# Swaps in a minibinder against a Bacteroidota ferredoxin

Target, ferredoxin from Bacteroidota: MLYLHRKGKLSIDIKEDMAIKITDECINCGACEPECPNNAIYDAGSAWRFSDGTNLRGIIDFGATQVDAEAVQDAVSDEYYYIVSDKCTECKGFHDEPQCAAVCPVDCCVDDEDVRETETELLEKKAWLHQEG

Starting minibinder: TARLRRLRREIRRIRQRWQRARNQLRRQARQGGSGGTPATRATARNALRALQRAIRAQILARLQRRLRA

Folding the sequences together gives this model.
């Protein structure tokens, strides 16, 4: 149906911030987890939910589909802490910079070039995650 | 690398001392449905941050001793 419906790279000209990812340099210390205002950071092997630490409940719109915010999703990584990019706002609206990167003792919280979002999109995501007006 | 895997095992041992408290606070910070409110989740997240701050200090102290040795 929609030619550009696929996840990942959009073909329009976008100049924006990148989401944060955790590299294989992670030592699994856990310092970053409570710093995320959206609860986007999870321990290795842990399943995740959109509802975790957010105001998302029940059936929610996600792109062109619907998901249950409380449904358990498969872990992104089994080896070290991971960030769910769909829950990451790069702390826009909360802090001047990503707090997970600020506290990481090994600096393994870095830009994810595969996930790019404008500041406007990140603020809209924040409002969506927390059900703000 | 083997060095990183050994470090992760040592850090896991430190975290295990606090595992029950960490899991309880994590569960409260994530609580969905009617069981959790934004205020109760924020309280639990702040408590988890305080706990993780203490654990992080312990980890950094151990890393400093290893570098000195």
């Amino acid at each position: 149906m929609l030619y550009l419906h696929r996840k990942g790279k959009l073909s329009i000209d976008i100049k924006e911030d990148m989401a944060i990812k955790i590299t294989d340099e992670c030592i699994n210390c856990g310092a970053c987890e409570p710093e995320c205002p959206n609860n986007a950071i999870y321990d290795a092997g842990s399943a995740w939910r959109f509802s975790d630490g957010t105001n998302l409940r029940g059936i929610i719109d996600f792109g062109a589909t619907q998901v249950d915010a409380e449904a358990v999703q498969d872990a992104v990584s089994d080896e070290y802490y991971y960030i769910v990019s769909d829950k990451c706002t790069e702390c826009k609206g909360f802090h001047d910079e990503p707090q997970c990167a600020a506290v990481c003792p090994v600096d393994c919280c870095v830009d994810d070039e595969d996930v790019r979002e404008t500041e406007t999109e990140l603020l809209e995501k924040k409002a969506w995650l927390h059900q703000e007006g | 690398t083997a060095r990183l895997r050994r470090l992760r095992r040592e850090i896991r041992r430190i975290r295990q001392r606090w595992q029950r408290a960490r899991n309880q606070l994590r569960r409260q910070a994530r609580q969905g449905g009617s069981g959790g409110t934004p205020a109760t989740r924020a309280t639990a997240r702040n408590a988890l941050r305080a706990l993780q701050r203490a654990i992080r200090a312990q980890i950094l102290a151990r890393l400093q001793r290893r570098l000195r040795a």

Each swap was judged by how a predicted interface scored, so all structures and outcomes here were computed, not measured.

## Variant 1: R22W

R22W, in the binder's first helix, was far superior to the start by the score. The starting design had no reliable placement on the target, whereas this variant settled with W22 against target G30. Glycine leaves the backbone exposed, and a flat indole may have covered that surface better than a flexible, charged arginine. This design became the current lead.

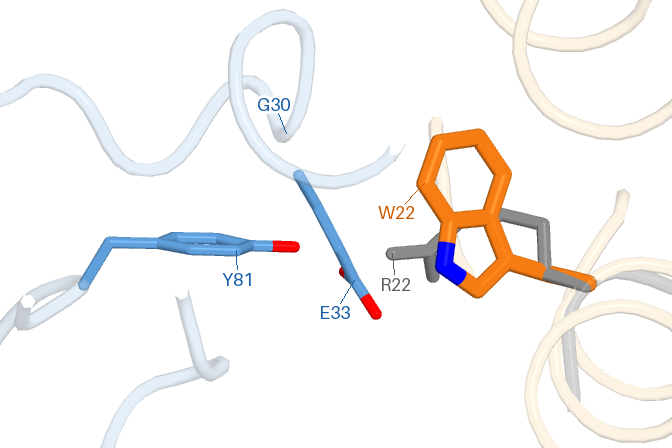
R22W near target G30, E33 and Y81, with the old side chain gray, the new one orange and target residues blue. Throughout, dashed lines are the polar contacts of just the one model drawn; the description keeps to bonds found in a majority of the models.

## Variant 2: R41A

R41A, in the second helix, was predicted to diminish binding sharply. Binder R41 had rested on target G53 and hydrogen-bonded to target N55, despite lying near the like charge of target R57. With alanine, the model could no longer place the binder with confidence. Arginine's reach and hydrogen bonding apparently outweighed any repulsion, and it was kept.

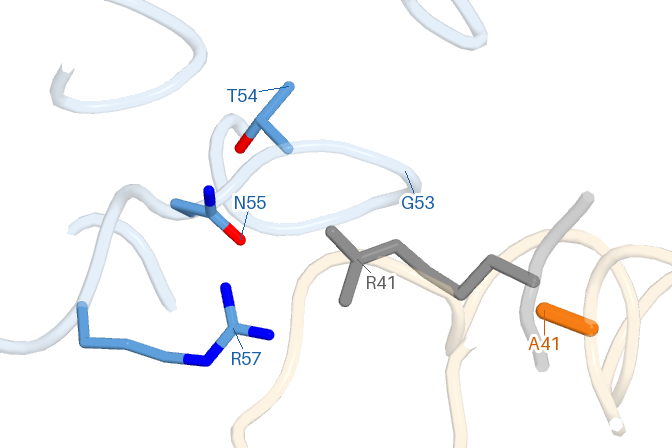
R41A beside target G53, T54, N55 and R57.

## Variant 3: R45E

Swapping R45 for glutamate was predicted to be very harmful. From the second helix, the arginine had hydrogen-bonded to the backbone of target P34 and C36 and leaned on target P37. Glutamate cannot donate to backbone carbonyls, and it brought negative charge toward an acidic target. No convincing complex emerged, so the swap was dropped.

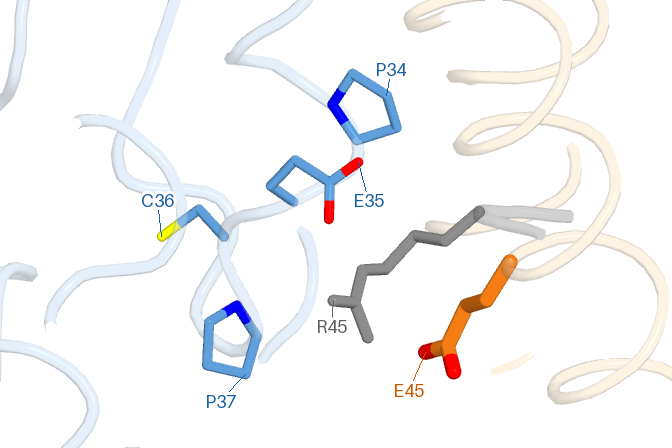
R45E laid onto the earlier design's pose, with target P34, E35, C36 and P37.

## Variant 4: R49N

R49N, one turn further along the second helix, was far inferior by the score. R49 had lain against target P34 and E35, hydrogen-bonding to the backbone of the first and forming a salt bridge with the second. A short, neutral asparagine probably could not combine those roles. The binder's placement became uncertain, and R49 stayed.

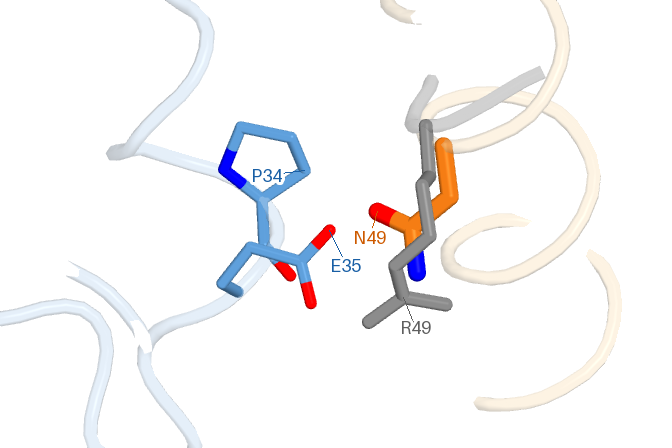
R49N next to target P34 and E35.

## Variant 5: R30H

A large drop in predicted binding followed R30H, near the end of the first helix. R30 had formed a salt bridge with target E33, packed against target Y42 and D52, and made a backbone-to-backbone hydrogen bond with target G53. The histidine variant had no dependable pose and was discarded. Histidine is shorter and mostly neutral, so it likely could not maintain the salt bridge.

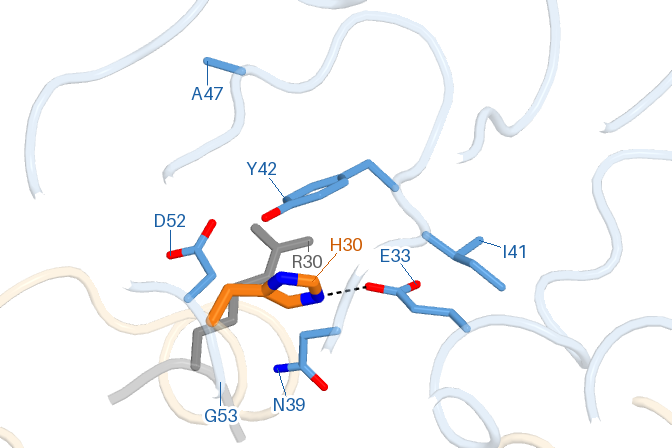
R30H among target E33, N39, I41, Y42, A47, D52 and G53.

## Variant 6: R45Y

R45Y was predicted to be strongly harmful, leaving the binder without a well-defined position. Tyrosine can stack on proline and might have suited target P37, but its single hydroxyl is a poor substitute for the arginine donors that reached the backbone of target P34 and C36. Together with R45E, this suggested a need for a flexible, positive hydrogen-bond donor. The current lead was unchanged.

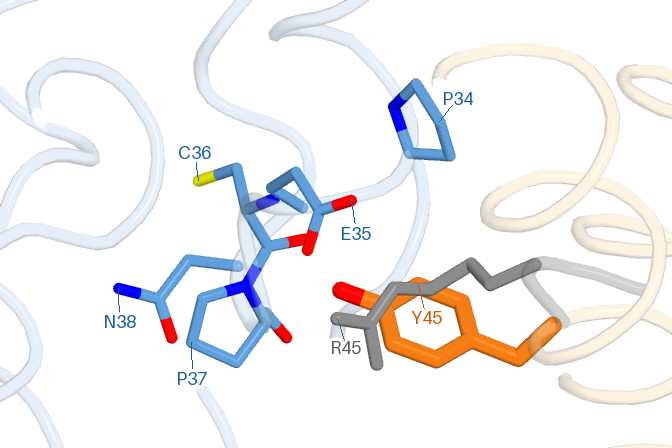
R45Y superimposed on the earlier design's pose, with target P34, E35, C36, P37 and N38.

## Variant 7: R41V

By the score, R41V was much inferior to the current lead. Like alanine, valine removed the charge near target R57 but could not replace the hydrogen bond to target N55, and again no credible complex formed. Valine also favors helices less than alanine does, but the shared outcome pointed more simply to the loss of a long, polar side chain. R41 remained.

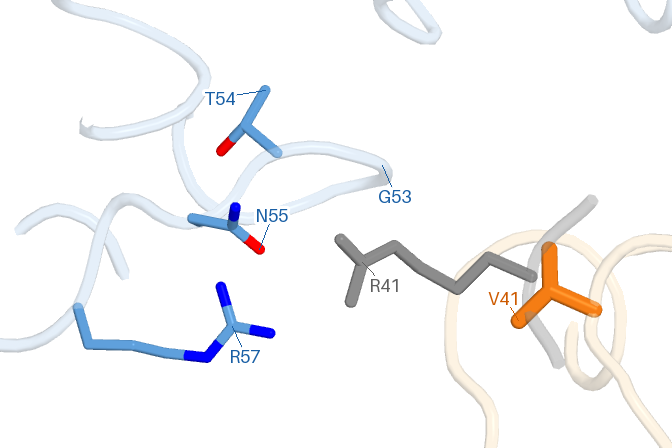
R41V beside target G53, T54, N55 and R57.

## Variant 8: R8E

R8E, early in the first helix, was predicted to diminish binding greatly and was not kept. R8 had hydrogen-bonded to the backbone of target D24 and C26 while packing against target I27, N28 and Y80. E8 made no lasting contact, plausibly because a carboxylate was repelled by this acidic loop and its carbonyls. Elsewhere, binder L4 lost target E25, binder R45 lost target P37, and binder I59 lost target C29.

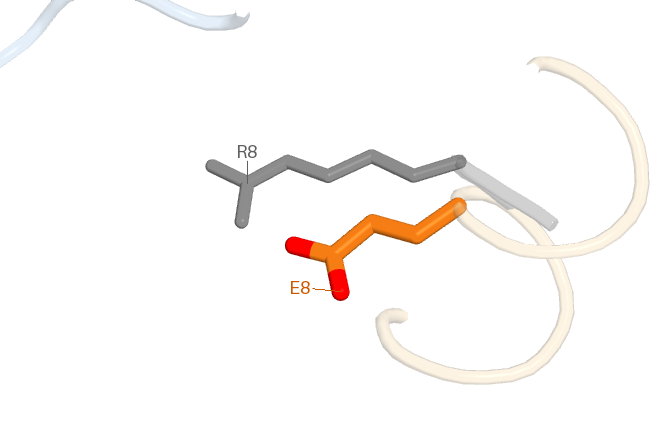
R8E with the old binder laid onto the new pose, and no target residue close enough to draw.

## Variant 9: I11N

The first-helix swap I11N was predicted to be highly harmful. I11 had sat against target I27 and C29, a small nonpolar patch. With asparagine, no trustworthy pose was found, perhaps because a polar amide is costly to bury without hydrogen-bond partners. Isoleucine was retained.

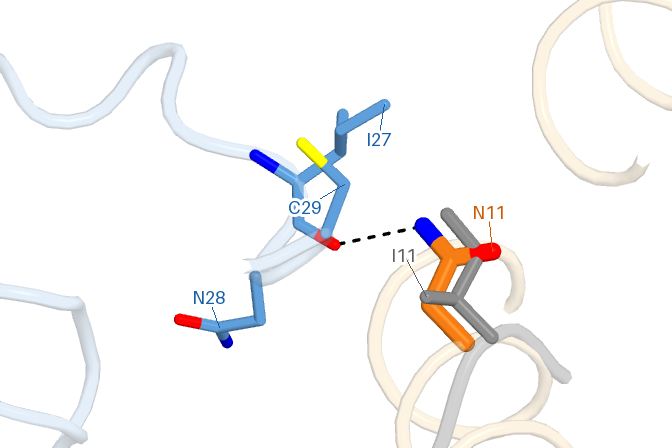
I11N facing target I27, N28 and C29.

## Variant 10: Q31K

Q31K, in the loop between the binder's helices, was inferior by the score. Q31 had only grazed target R57, and K31 only brushed target G53 and T54. Further away, binder R45 lost its packing on target P37, and binder L63 came off target I27 and V106. The faint local contacts did not explain those losses, and the swap was set aside.

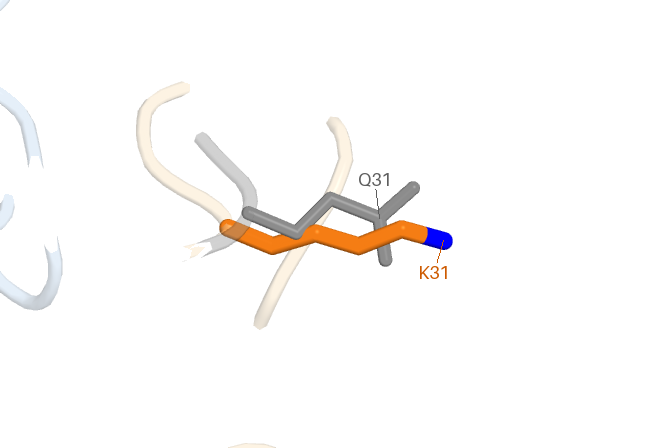
Q31K, with no target residue near enough to be shown.

## Variant 11: I11Q

Predicted binding fell steeply with I11Q. Glutamine is longer than asparagine, yet it too left the binder with no clear placement, where isoleucine had packed on target I27 and C29. Two amides of different lengths giving the same result suggested that polarity mattered more than reach. I11 stayed.

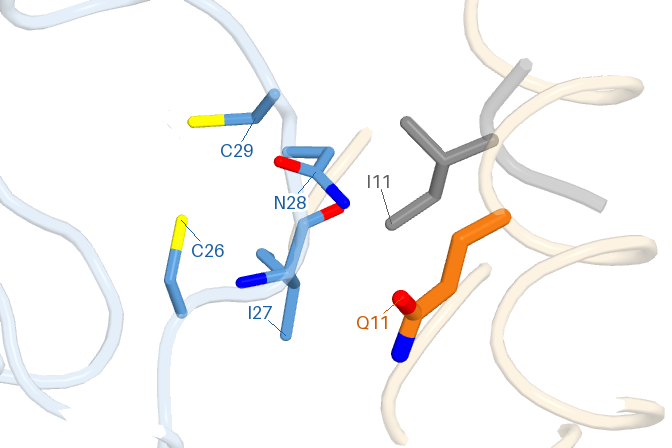
I11Q near target C26, I27, N28 and C29.

## Variant 12: R30F

R30F proved far inferior by the score, and the model lost confidence in the complex. Phenylalanine might have packed against target Y42, but it could not inherit arginine's salt bridge to target E33. The backbone bond to target G53 needs no particular side chain in principle, so both ring substitutions implicated arginine's charge and shape. The current lead stood.

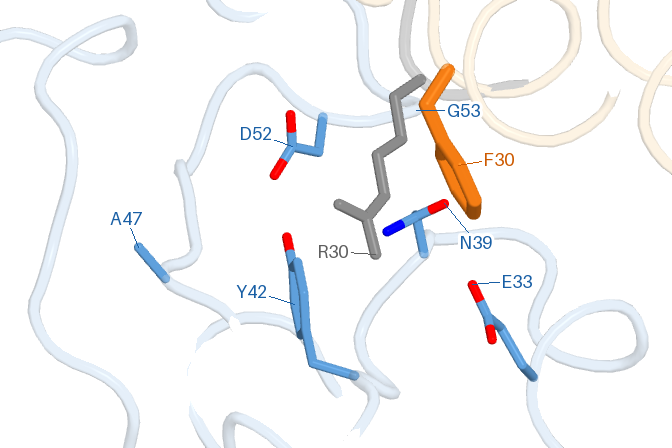
R30F laid onto the earlier design's pose, with target E33, N39, Y42, A47, D52 and G53.

## Variant 13: R26Y

R26Y, in the first helix, was predicted to diminish binding severely. R26 had formed salt bridges with both target E33 and D43. Tyrosine put a bulky, uncharged ring in its place, and no reliable pose remained. Lost charge, poor fit or both could have been responsible. The swap was not carried forward.

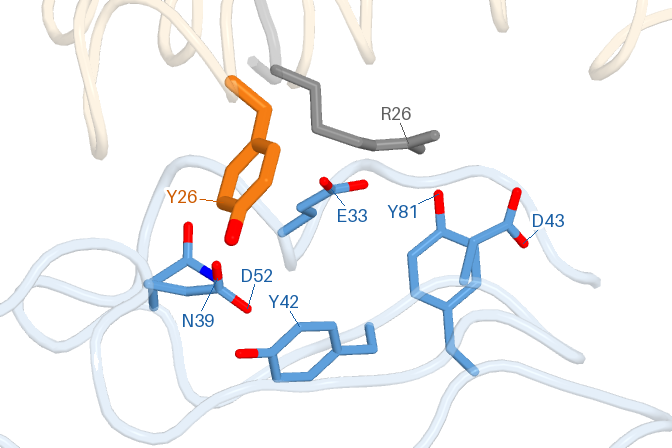
R26Y overlaid on the earlier design's pose, with target E33, N39, Y42, D43, D52 and Y81.

## Variant 14: Q52H

Q52H, in the second helix, was predicted to boost binding. Q52 had hydrogen-bonded to the backbone of target C29 and packed on target A31. H52 kept both contacts, added a backbone hydrogen bond to A31 and covered target G30. Meanwhile, binder W22 traded its packing on G30 for target E33 and P34.

The compact imidazole, with two nitrogens able to form hydrogen bonds, seemed well suited to this exposed backbone, though the change at W22 may also have contributed. R22W/Q52H became the current lead.

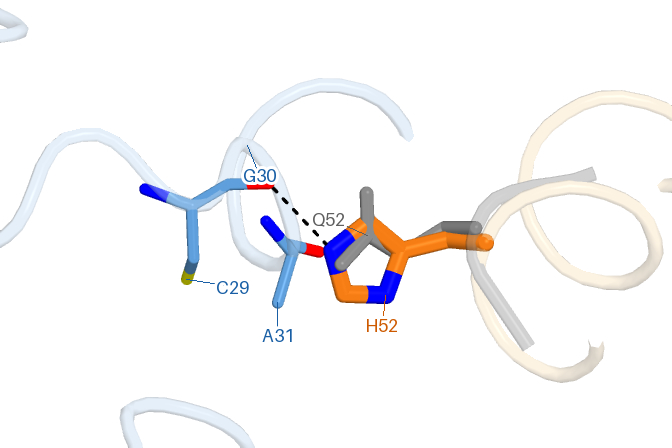
Q52H against target C29, G30 and A31.

## Variant 15: R26N

R26N was predicted to be harmless, scoring about level with the current lead. The salt bridges to target E33 and D43 gave way to a hydrogen bond from N26 to E33. Binder W22 lost its own hydrogen bond to E33, while binder R41 and R45 lost packing on target T54 and P37, respectively.

Positive charge was therefore dispensable here in this design. Tyrosine's bulk may have been the earlier problem, although that swap was made before H52 was present. With no clear gain, R26 was kept.

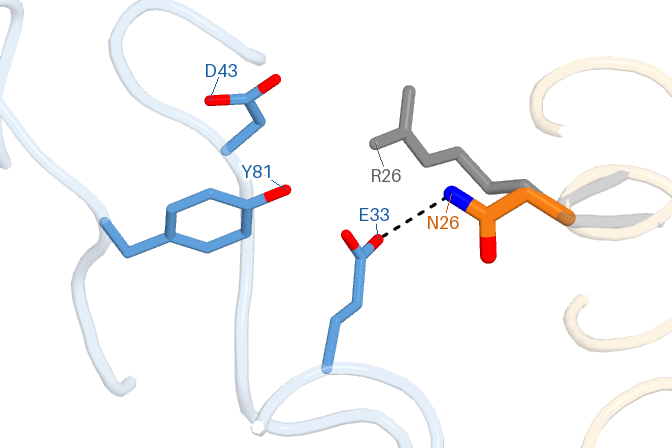
R26N near target E33, D43 and Y81.

## Variant 16: W18F

The score was essentially unchanged by W18F, in the first helix. Neither tryptophan nor phenylalanine made persistent contact with the target, consistent with a position that tolerated a smaller aromatic ring. The current lead kept W18.

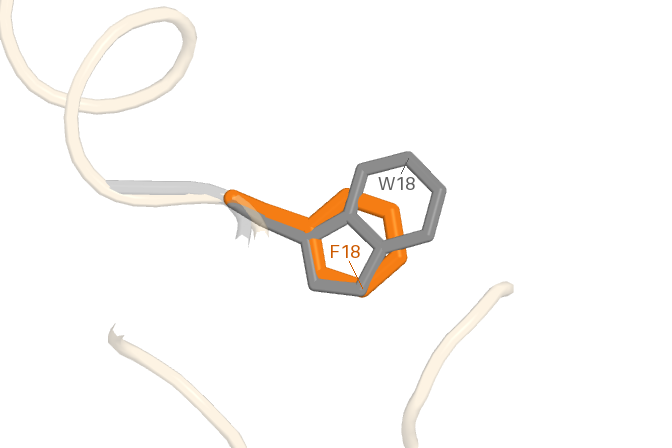
W18F, with no target residue within drawing distance.

## Variant 17: R56L

R56L, in the second helix, was predicted to be harmful. Neither residue touched the target steadily. Binder H52 gained packing on target C29, but binder I11 lost its contact with C29, and binder L63 lost target V106. Removing a positive charge near an acidic target may have mattered, but direct contacts offered no explanation. R56 was retained.

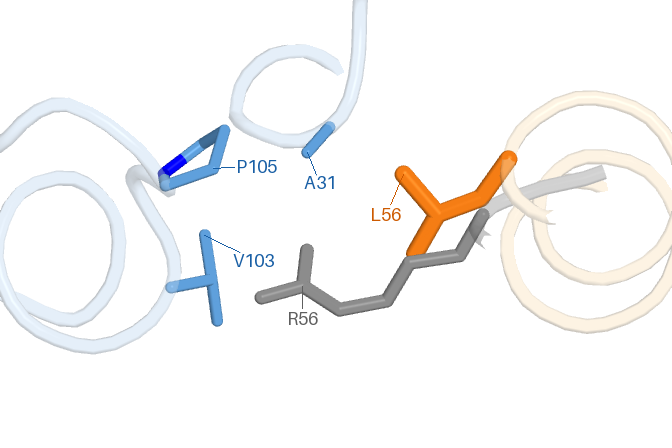
R56L with target A31, V103 and P105.

## Variant 18: I11M

I11M was inferior by the score, though less drastically than the amides had been against the earlier lead. Methionine still packed on target I27 and C29, and binder L63 gained target P105. However, binder R12 lost a salt bridge to target D43, and binder W22 lost both its hydrogen bond and its packing with target E33. Nonpolar character seemed to preserve the local contact, while isoleucine's branched shape may have seated the helix better. The swap was dropped.

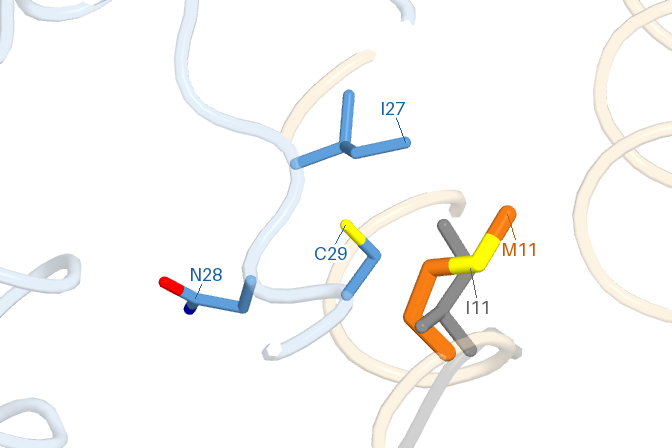
I11M facing target I27, N28 and C29.

## Variant 19: G32I

G32I, in the connecting loop, was predicted to diminish binding substantially. G32 had made only glancing contact with target T54, yet with isoleucine the binder could not be placed convincingly. A branched side chain may have crowded the target or prevented a backbone turn that glycine allowed. Glycine stayed.

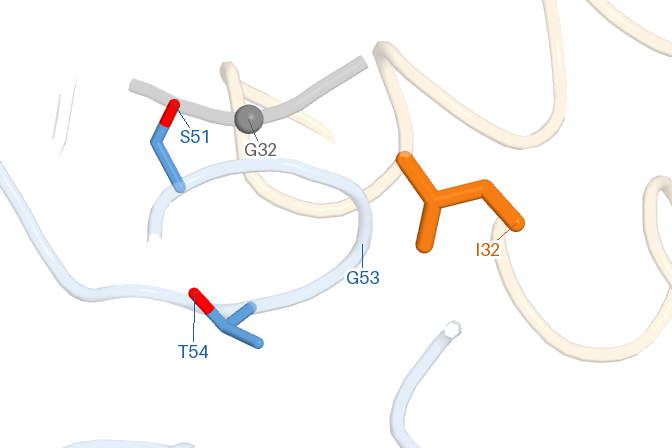
G32I laid onto the earlier design's pose, with target S51, G53 and T54.

## The resulting design

The best design overall was R22W/Q52H, which had a confidently predicted interface and was far superior to the start by the score.

Final sequence: TARLRRLRREIRRIRQRWQRAWNQLRRQARQGGSGGTPATRATARNALRALHRAIRAQILARLQRRLRA

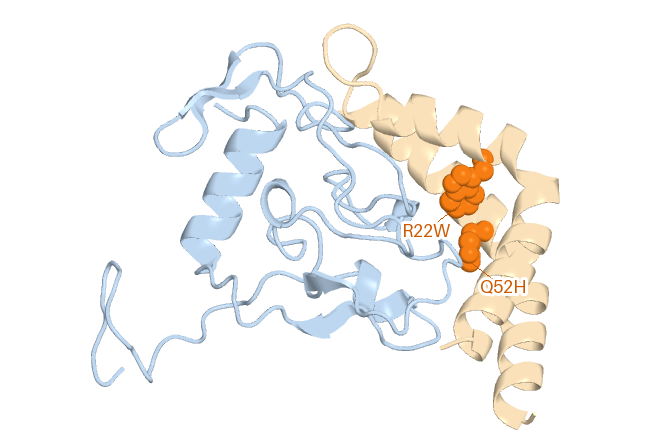
The whole final complex, with the target pale blue, the binder pale orange and the side chains changed from the start as orange spheres.

## What this target wants from a binder

The predictions favored ring-shaped side chains with hydrogen-bonding groups over the target stretch from C29 to P34. Binder W22 packed on target E33 and P34 and hydrogen-bonded to E33, while binder H52 engaged the backbone of target C29 and A31.

Around them, the models favored arginines for their reach and hydrogen bonding as well as their charge. Binder R8 met the backbone of target D24 and C26, R30 paired with target E33, R41 reached target G53 and N55, R45 lay on target P34 and P37, and R49 paired with target E35. Every replacement tried at those positions was predicted to be very harmful. Binder R26 was more forgiving, accepting asparagine in the later lead. Binder R12 and R15 also formed salt bridges with target D43, but were never varied.

The nonpolar patch at target I27 and C29 favored isoleucine at binder position 11, over methionine and especially over amides. Binder L7 and I59, also untested, covered the same patch.

The predictions argued against acidic residues at binder positions 8 and 45, small nonpolar ones at 41, and rings at 26, 30 and 45. They also favored leaving binder Q31, G32 and R56 in place, since the swaps tried there lowered predicted binding even though those residues had little or no contact with the target.